# Mutating an antibody Fv against LSm8

The starting design was an antibody Fv that lay across the strands of the U6 snRNA-associated Sm-like protein LSm8 from Ustilaginomycotina. All structures and binding outcomes here were predicted by computer, not measured.

Target: MSALQQYLDQHVLVITQDGRVIVGTLRGSDAVGSIILASSVERIFSADEGVEEVPLGLYILRGDSICLVGPVDADKDKDVDWSQVMAEPIPETRHV

Starting Fv: VH: QITLKESGPTLVKPTQTLTLTCTFSGFSDDIDGGDVSWIRQPPGKALEWLASIDVDDEKSYNPSLKSRLTVTKDTSKNQVVLTMTNMDPVDTATYYCARKGNGALDYWGQGTLVTVSS VL: DIQMTQSPSSLSTSVGDRVTITCRASQDIHRFLAWYQQKPGKAPKLLIYDKSKLASGVASRFSGSGSGTDFTFTISSLQPEDVATYFCQQIRFPPWTFGQGTKLEIK

Computed backbone of the complex, before any changes:
Amino acid sequence: MSALQQYLDQHVLVITQDGRVIVGTLRGSDAVGSIILASSVERIFSADEGVEEVPLGLYILRGDSICLVGPVDADKDKDVDWSQVMAEPIPETRHV
Amino acid sequence: QITLKESGPTLVKPTQTLTLTCTFSGFSDDIDGGDVSWIRQPPGKALEWLASIDVDDEKSYNPSLKSRLTVTKDTSKNQVVLTMTNMDPVDTATYYCARKGNGALDYWGQGTLVTVSS
Amino acid sequence: DIQMTQSPSSLSTSVGDRVTITCRASQDIHRFLAWYQQKPGKAPKLLIYDKSKLASGVASRFSGSGSGTDFTFTISSLQPEDVATYFCQQIRFPPWTFGQGTKLEIK
Repeated sequence: MSALQQYLDQHVLVITQDGRVIVGTLRGSDAVGSIILASSVERIFSADEGVEEVPLGLYILRGDSICLVGPVDADKDKDVDWSQVMAEPIPETRHV
Repeated sequence: QITLKESGPTLVKPTQTLTLTCTFSGFSDDIDGGDVSWIRQPPGKALEWLASIDVDDEKSYNPSLKSRLTVTKDTSKNQVVLTMTNMDPVDTATYYCARKGNGALDYWGQGTLVTVSS
Repeated sequence: DIQMTQSPSSLSTSVGDRVTITCRASQDIHRFLAWYQQKPGKAPKLLIYDKSKLASGVASRFSGSGSGTDFTFTISSLQPEDVATYFCQQIRFPPWTFGQGTKLEIK
């Protein structure tokens, strides 16, 4: 909440507990850590193809599904040709 | 409570321009109008996505109809407006506005039937 | 455009039966699939998003599974109020296309 307040209206990257990578503009957060992203995309990583960006638009994430939130340098991020980036997907990280 | 409601003419002549207004309420103040899409359904047929406008006023259009569509949003009036030019009888359908959340259409208006006939 | 093909086109079964509807995408859509219920004269209602996540307020007898190109929607025990047409929608690539629908009736 206080840490996430500093990122309001900024471009952020979120990693979810099930290993998804979602980037978007942080528009809101609540006391239990849920967040609202605008203009969001999910980045899908694979070892043998470039990253695909799937537009999700308004995206609401419950706090318990979030592993990591961090700021993104928008200028550097847009300079990356994601279609040329290949990497293994992030595995699910839930403790169950 | 999140609601959406479509308004506009129910009868349009071929070649005329259709203008539909979606009035919404109950969206969080933080997302100011949200992410709204227009979808149509011809009688007895599949749903077809037409256009969307997001929180940041970024617009997207179905490529098969892009030259005929314009979507705009006025958050001060809680409205999204769809304009579709050069209407034809094949465009007869129920038109819906809906909110997009987490990639899916989670709240829908009741729909308005638009009939295009001479 | 990604074509979404539903099977069967219609289905008639009894209250209490397990209902299964399939949806096939013409291209890989990973988990980016939604299921909707539409009753006559009404707008669609979202049941499932991200292939398997229940929308708010949706009964637990509804479920979804699958990945890639082949997806399954299941009603574990059919209730009278479940008579409707069911649609899938791919939400990976615009235009976000819908299946043609499956009409579910009770015998």

Binder residues are marked HC (heavy chain) or LC (light chain), and unmarked residues belong to the target. Numbering runs sequentially along each chain, not by an antibody scheme.

At the centre, HC Asn102 in CDR-H3 paired backbone to backbone with Leu58 and hydrogen-bonded to the Ile60 backbone. HC Ile31 and HC Asp35 also met Leu58, while CDR-H2 reached Arg27, Ala38 and Ser39. LC Phe32 covered Ile44, Val54 and Leu56, and salt bridges joined LC Arg31 to Glu42, LC Asp50 to Arg20 and LC Arg92 to Glu52.

Each mutant was compared with its parent, the best design up to that point.

## Mutant 1

With HC p.Asp29Ser/p.Gly101Leu and LC p.His30Tyr included, the binder was predicted to outbind the starting design by a wide margin.

HC Gly101 had only grazed Leu58, whereas leucine packed against Leu58 and Ile60, plausibly burying more hydrophobic surface. LC Tyr30 stayed on Ile44 and added a hydrogen bond to Glu52. HC position 29 made no lasting contact either way, and LC Asp50 lost its bridge to Arg20. No mutation was tested alone, and all three were carried forward.

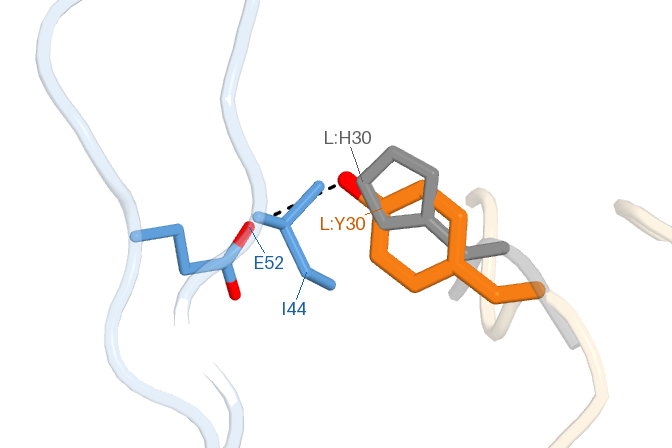
LC p.His30Tyr beside target Ile44 and Glu52, with the old side chain gray, the new one orange and target residues blue. In every panel, a dashed line is a polar contact in that particular model; the text goes by what most predictions agree on, which may be fewer bonds.

## Mutant 2

Given HC p.Asp35Trp/p.Leu101Trp and LC p.Arg31Asp, the binder was expected to bind far worse.

No reliable pose emerged, so any explanation rested on the parent's contacts. The tryptophans may have crowded Leu58, and LC Asp31 put a negative charge where arginine had paired with Glu42.

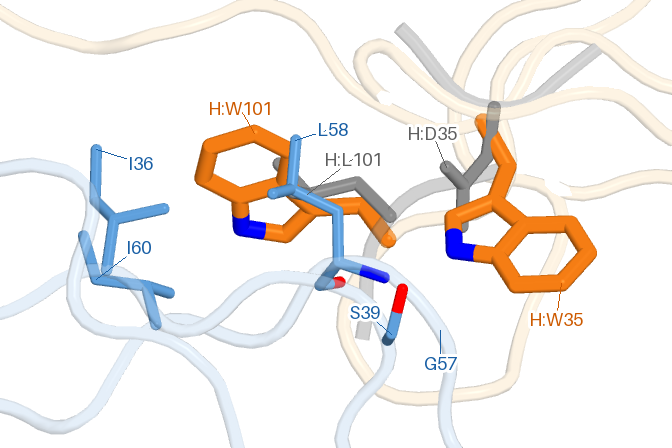
HC p.Asp35Trp/p.Leu101Trp with target Ile36, Ser39, Gly57, Leu58 and Ile60.

## Mutant 3

The mutant carrying HC p.Asp32Glu/p.Asp54Thr/p.Lys100Ala and LC p.Tyr30His showed essentially unchanged predicted binding, so the parent stayed.

HC Thr54 gave up the hydrogen bond to Ser39, and LC His30 gave up the one to Glu52 while remaining on Ile44. HC positions 32 and 100 had little or no contact before or after. Those bonds seemed dispensable, although new packing of LC Phe32 against Ile44 may have compensated.

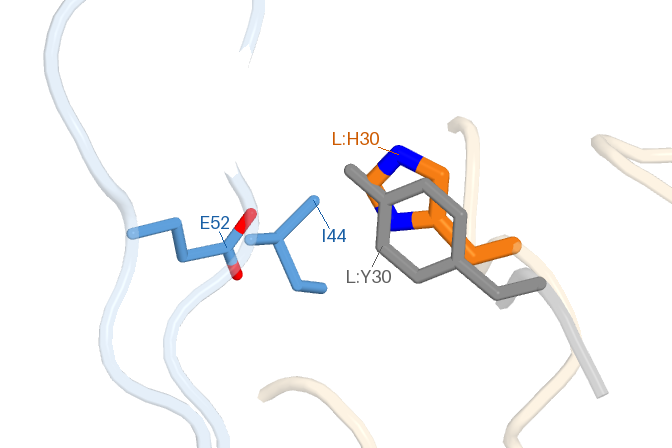
LC p.Tyr30His beside target Ile44 and Glu52.

## Mutant 4

Versus the parent, LC p.Phe32Ala/p.Asp50Met/p.Arg92Leu was predicted to bind far worse.

The LC Phe32 ring had covered Val54 and Leu56, but alanine scarcely reached Val54. LC Met50 traded a hydrogen bond to Tyr59 for contact with Leu56, and LC Leu92 kept Val54 but lost the Glu52 salt bridge. A new backbone bond from HC Gly103 to Leu56 apparently could not offset these losses.

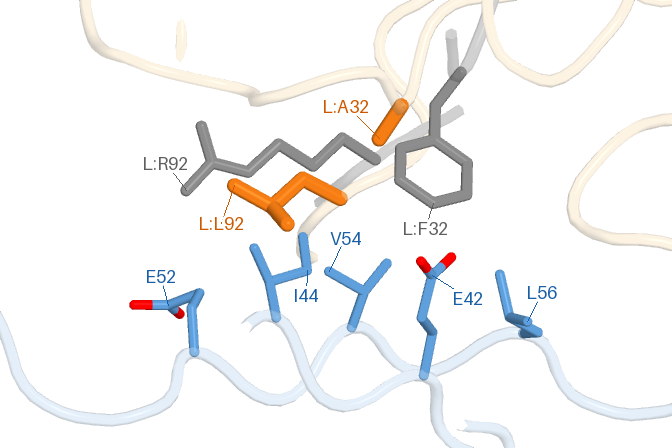
LC p.Phe32Ala/p.Arg92Leu with target Glu42, Ile44, Glu52, Val54 and Leu56.

## Mutant 5

HC p.Asp54Tyr with LC p.Tyr30His/p.Asp50Ser/p.Arg92Leu was a large predicted regression from the parent.

The complex could not be modelled with confidence. The replaced residues had bonded to Ser39, Glu52 and Tyr59. Since LC His30 had been tolerated in mutant 3, suspicion fell on the other mutations, including removal of the charge facing Glu52.

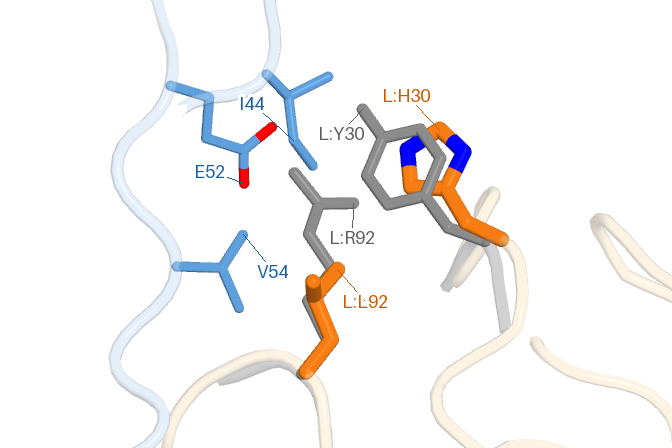
LC p.Tyr30His/p.Arg92Leu laid onto the parent's pose, near target Ile44, Glu52 and Val54.

## Mutant 6

With HC p.Asn102Arg and LC p.Tyr30Trp/p.Arg92Thr/p.Phe93His in place, the binder was predicted to fall far short of the parent.

Its placement on the target was uncertain. A long arginine may not have fitted where HC Asn102 met the target backbone, and LC Thr92 could not form a salt bridge with Glu52.

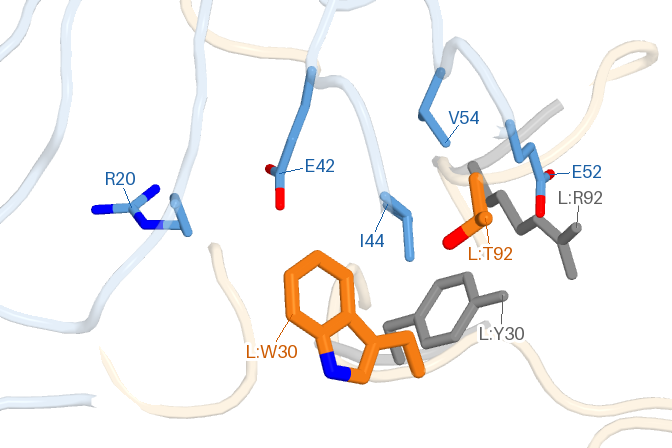
LC p.Tyr30Trp/p.Arg92Thr overlaid on the parent's pose, near target Ile44, Glu52 and Val54.

## Mutant 7

Given HC p.Val36Ala/p.Gly103Pro and LC p.Ile91Leu/p.Phe93Lys, the binder was expected to bind better, and it became the new parent.

HC Gly103 had only brushed Leu56, while proline rested against Leu56 and Tyr59. Its ring added nonpolar surface and may have stiffened CDR-H3, though its contribution was not isolated. LC Leu91 and LC Lys93 made only glancing contacts, and HC Ala36 had no steady partner. Elsewhere, LC Trp96 settled onto Pro55, LC Asp50 lost its bond to Tyr59, and LC Arg92 came off Val54.

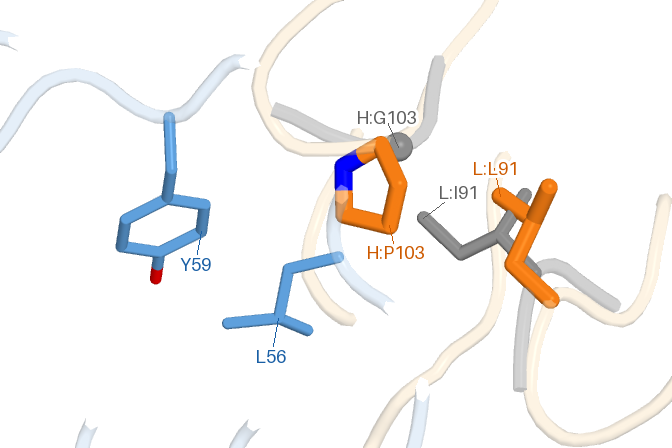
HC p.Gly103Pro and LC p.Ile91Leu with target Leu56 and Tyr59.

## Mutant 8

The mutant with HC p.Asp30Tyr/p.Leu101Met and LC p.Arg31Gln showed reduced predicted binding.

HC Tyr30 gained packing against Arg27 and Gly28, and HC Met101 still covered Leu58 and Ile60. LC Gln31 escaped the like charge of Arg20, but lost its packing there and offered Glu42 only a hydrogen bond. Giving up that salt bridge was a plausible cost.

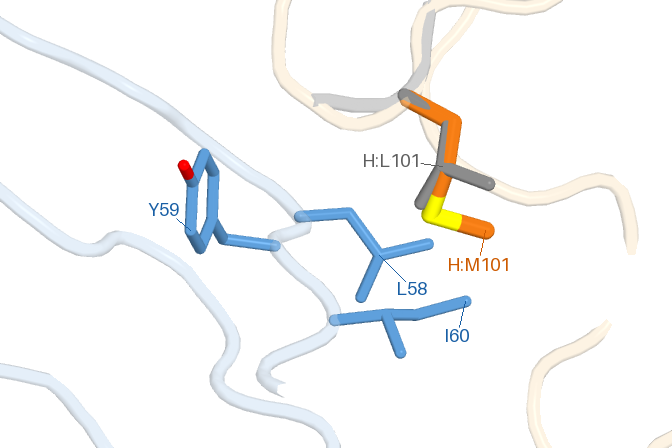
HC p.Leu101Met beside target Leu58, Tyr59 and Ile60.

## Mutant 9

Compared with the parent, HC p.Asp30Thr/p.Asp54Thr/p.Leu101Val was predicted to bind about equally well, and it was not kept.

HC Val101 still reached Leu58 and Ile60, suggesting that a smaller branched side chain could serve. HC Thr30 leaned on Arg27, and HC Thr54 again dropped the Ser39 hydrogen bond without an evident penalty.

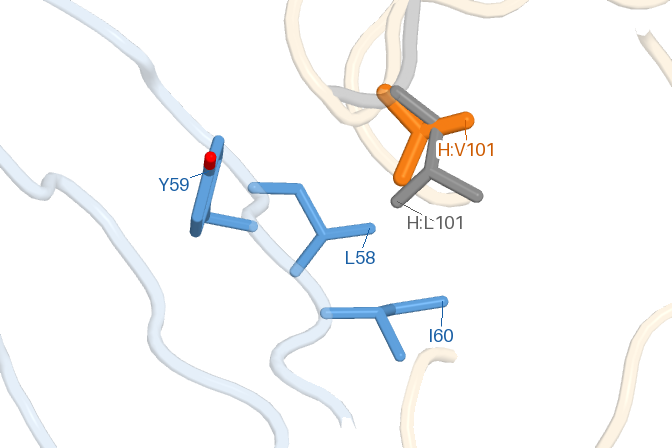
HC p.Leu101Val beside target Leu58, Tyr59 and Ile60.

## Mutant 10

HC p.Asp54Ser/p.Lys100Ile/p.Asn102His with LC p.Arg92Tyr marked a steep decline in computed binding.

HC His102 retained Tyr59 and Ile60 but lost the backbone pairing with Leu58. LC Tyr92 replaced the Glu52 salt bridge with a hydrogen bond and packing, and HC Ser54 hardly reached Ser39. Contacts with Ala38 and Pro55 also disappeared, suggesting that both chains sat less snugly.

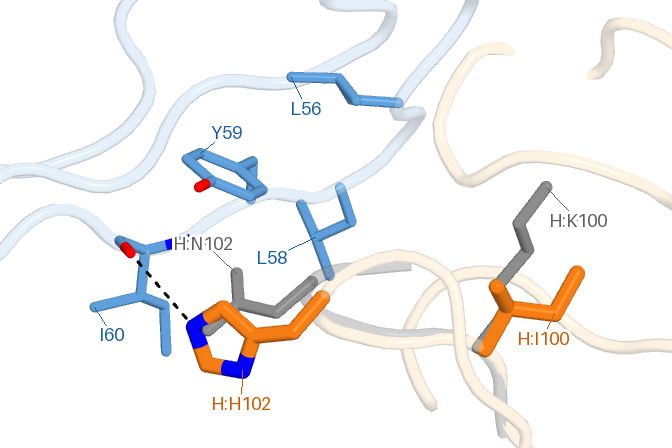
HC p.Lys100Ile/p.Asn102His with target Leu56, Leu58, Tyr59 and Ile60.

## Mutant 11

Carrying HC p.Leu101Asp/p.Asn102Leu and LC p.Arg92Glu, the binder was predicted to underperform the parent badly.

There was no dependable pose to inspect. Judging from the parent, HC Asp101 would have pushed a charge against hydrophobic Leu58 and Ile60, while LC Glu92 would have repelled Glu52. HC Leu102 also lacked asparagine's hydrogen-bonding amide.

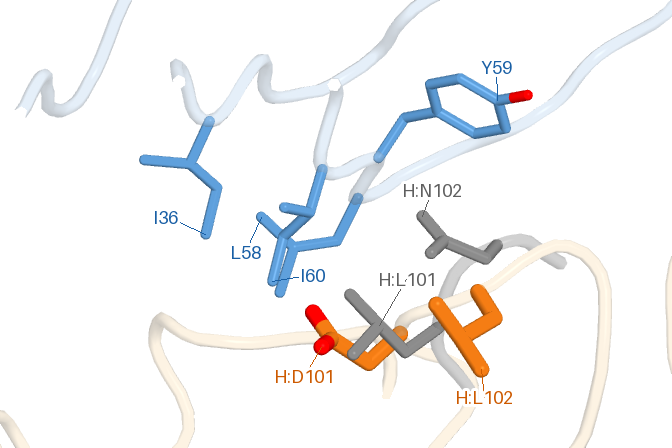
HC p.Leu101Asp/p.Asn102Leu laid onto the parent's pose, near target Ile36, Leu58, Tyr59 and Ile60.

## Mutant 12

Once given HC p.Asp30Ser/p.Val55Ile/p.Leu101Val and LC p.Tyr30His, the binder was expected to bind worse.

This time HC Val101 held Ile60 but not Leu58, and HC Ile55 only skimmed Ala38, where valine had packed. HC Ser30 stayed marginal, and LC His30 kept Ile44 and the Glu52 bond. Looser heavy-chain packing was a possible cause, so valine's earlier tolerance may have depended on context.

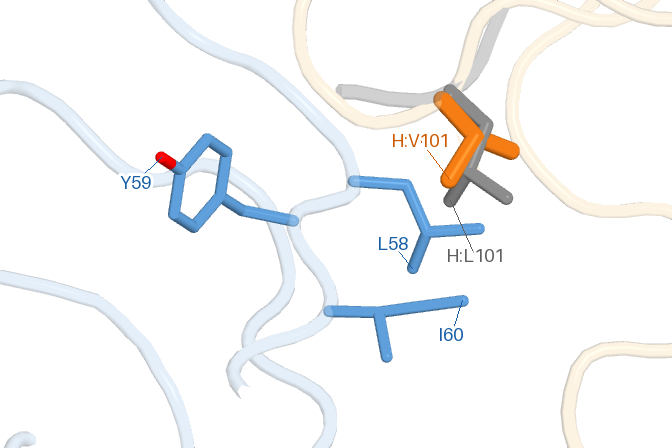
HC p.Leu101Val with target Leu58, Tyr59 and Ile60.

## Mutant 13

The mutant combining HC p.Ser29Asn/p.Asp30Pro/p.Lys100Ala and LC p.Lys53Arg showed about the same predicted binding, and the parent was retained.

All four positions were peripheral. HC Ala100 still brushed Leu58, and the other new residues made no steady contact. LC position 53 no longer held a positive charge near Arg20, but no net benefit appeared.

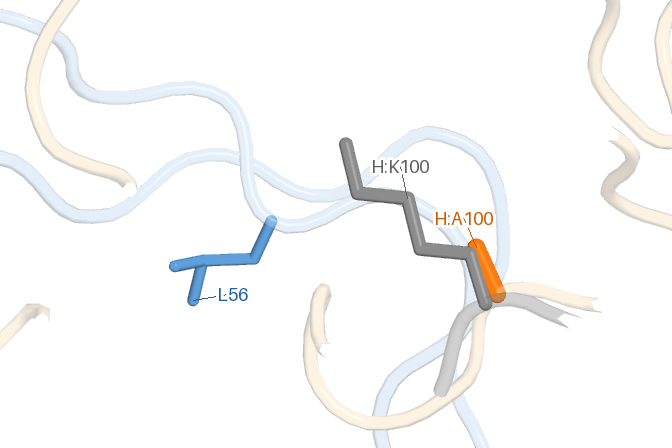
HC p.Lys100Ala beside target Leu56.

## Mutant 14

Against the parent, HC p.Ile31Trp/p.Asn102Ile with LC p.Lys53Glu was modelled as a weaker binder.

HC Ile102 lost the hydrogen bonds to the Leu58 and Ile60 backbone, and HC Trp31 kept Ile36 but left Leu58. Either could have loosened the hold on that segment. LC Glu53 formed no salt bridge with Arg20 despite its complementary charge.

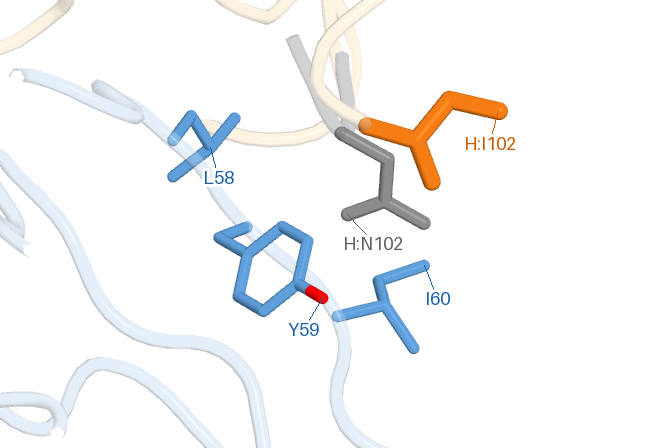
HC p.Asn102Ile beside target Leu58, Tyr59 and Ile60.

## Mutant 15

HC p.Asn102Met with LC p.Arg31His/p.Asp50Gly/p.Arg92His was a major step back in predicted binding.

HC Met102 preserved the Leu58 backbone pairing but lost the bond to Ile60, and LC Gly50 gave up a faint contact with Tyr59. The histidines made hydrogen bonds to Glu42 and Glu52 in place of salt bridges. Being shorter and mostly neutral, they probably suited those carboxylates less well than arginine.

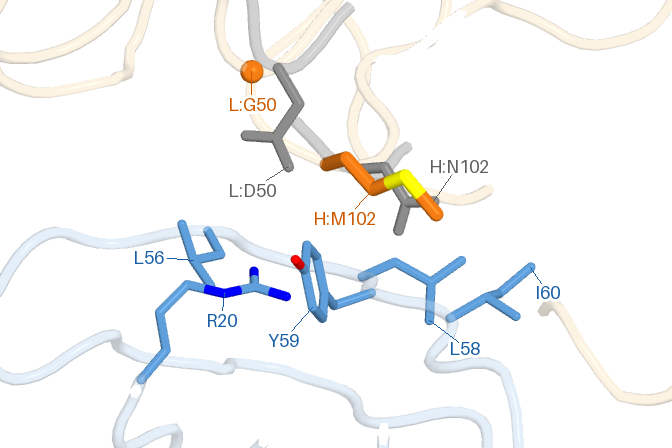
HC p.Asn102Met and LC p.Asp50Gly with target Arg20, Leu56, Leu58, Tyr59 and Ile60.

## Mutant 16

With LC p.Arg31Asn/p.Arg92Tyr/p.Trp96Leu included, the binder was predicted to trail the parent.

LC Asn31 lost Glu42 and Arg20, LC Leu96 lost Pro55, and LC Tyr92 met Glu52 without a charge. LC Asp50 regained its bridge to Arg20, but CDR-H2 lost contacts with Arg27, Ala38 and Ser39. The light-chain mutations may therefore have shifted the whole Fv.

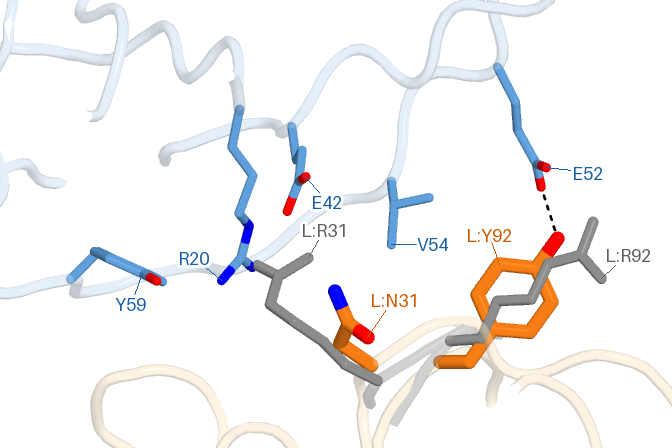
LC p.Arg31Asn/p.Arg92Tyr with target Arg20, Glu42, Glu52, Val54 and Tyr59.

## Mutant 17

Given HC p.Asp35Met/p.Leu101Gln and LC p.Arg31Asp/p.Arg92Asn, the binder was expected to bind much worse.

No trustworthy binding mode was found. The mutations removed the positive partners of Glu42 and Glu52, the HC aspartate that had bonded to the Leu58 backbone, and the nonpolar character of HC position 101. Any of these could have contributed.

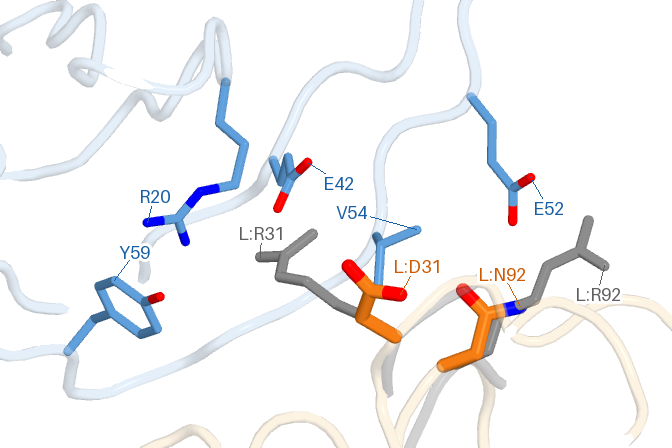
LC p.Arg31Asp/p.Arg92Asn overlaid on the parent's pose, near target Arg20, Glu42 and Glu52.

## Mutant 18

Relative to the parent, HC p.Ile31Gly/p.Asp35Glu/p.Leu101Asn was predicted to bind far worse.

HC Gly31 abandoned Ile36 and Leu58, and HC Asn101 kept Leu58 but lost Ile60. HC Glu35 only grazed Gly57 and no longer bonded to the Leu58 backbone, suggesting that length mattered even with the charge conserved. Other binder residues also lost contacts with Ala38, Ser39 and Leu56.

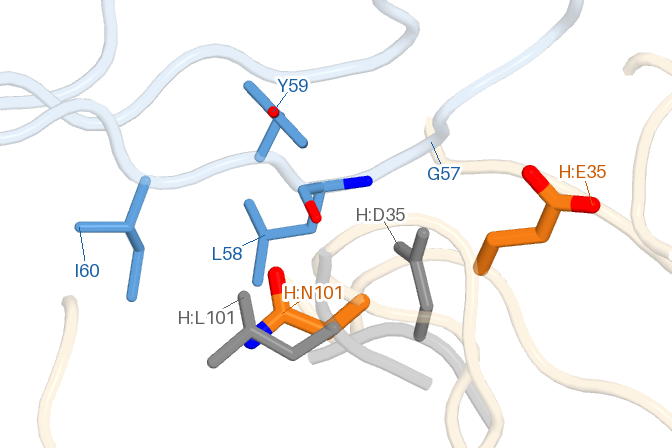
HC p.Asp35Glu/p.Leu101Asn with target Gly57, Leu58, Tyr59 and Ile60.

## The best design

Mutant 7 was the best overall, with a confidently modelled interface and far better predicted binding than the start. It carried HC p.Asp29Ser/p.Val36Ala/p.Gly101Leu/p.Gly103Pro and LC p.His30Tyr/p.Ile91Leu/p.Phe93Lys.

Final Fv: VH: QITLKESGPTLVKPTQTLTLTCTFSGFSSDIDGGDASWIRQPPGKALEWLASIDVDDEKSYNPSLKSRLTVTKDTSKNQVVLTMTNMDPVDTATYYCARKLNPALDYWGQGTLVTVSS VL: DIQMTQSPSSLSTSVGDRVTITCRASQDIYRFLAWYQQKPGKAPKLLIYDKSKLASGVASRFSGSGSGTDFTFTISSLQPEDVATYFCQQLRKPPWTFGQGTKLEIK

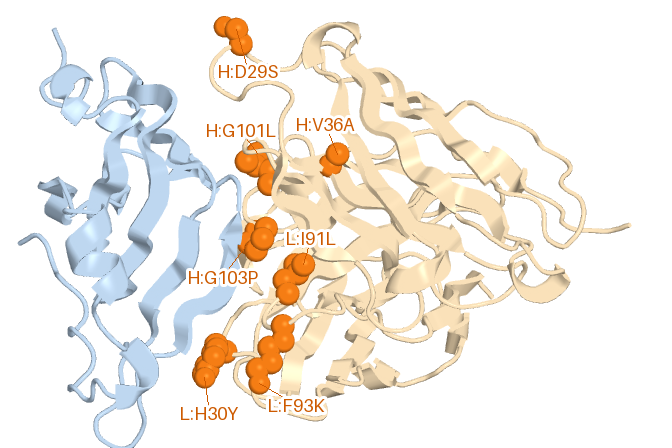
The final complex, with the target pale blue, the binder pale orange and side chains that differ from the start as orange spheres.

## What this target wants from a binder

The predictions favored compact hydrophobic cover over the target's Leu56 to Ile60 segment, supplied by HC Ile31, HC Leu101 and HC Pro103. They also favored short polar residues, HC Asp35 and HC Asn102, bonding to that segment's backbone. On the light chain, they preferred aromatic rings at positions 30, 32 and 96 over Ile44 and Val54 to Leu56, with LC Arg31 and LC Arg92 facing Glu42 and Glu52.

Every mutant that replaced HC Asp35, HC Asn102 or either of those arginines had weaker predicted binding. The same held for LC Asp50, though it only ever changed alongside LC Arg92. Because mutations always came in groups, these were patterns rather than isolated effects.

The predictions argued against acidic or neutral residues opposite the glutamates, and against polar or very bulky side chains at HC position 101. They left more freedom at HC positions 29, 30, 32 and 100 and at LC position 53, and they tolerated threonine at HC position 54.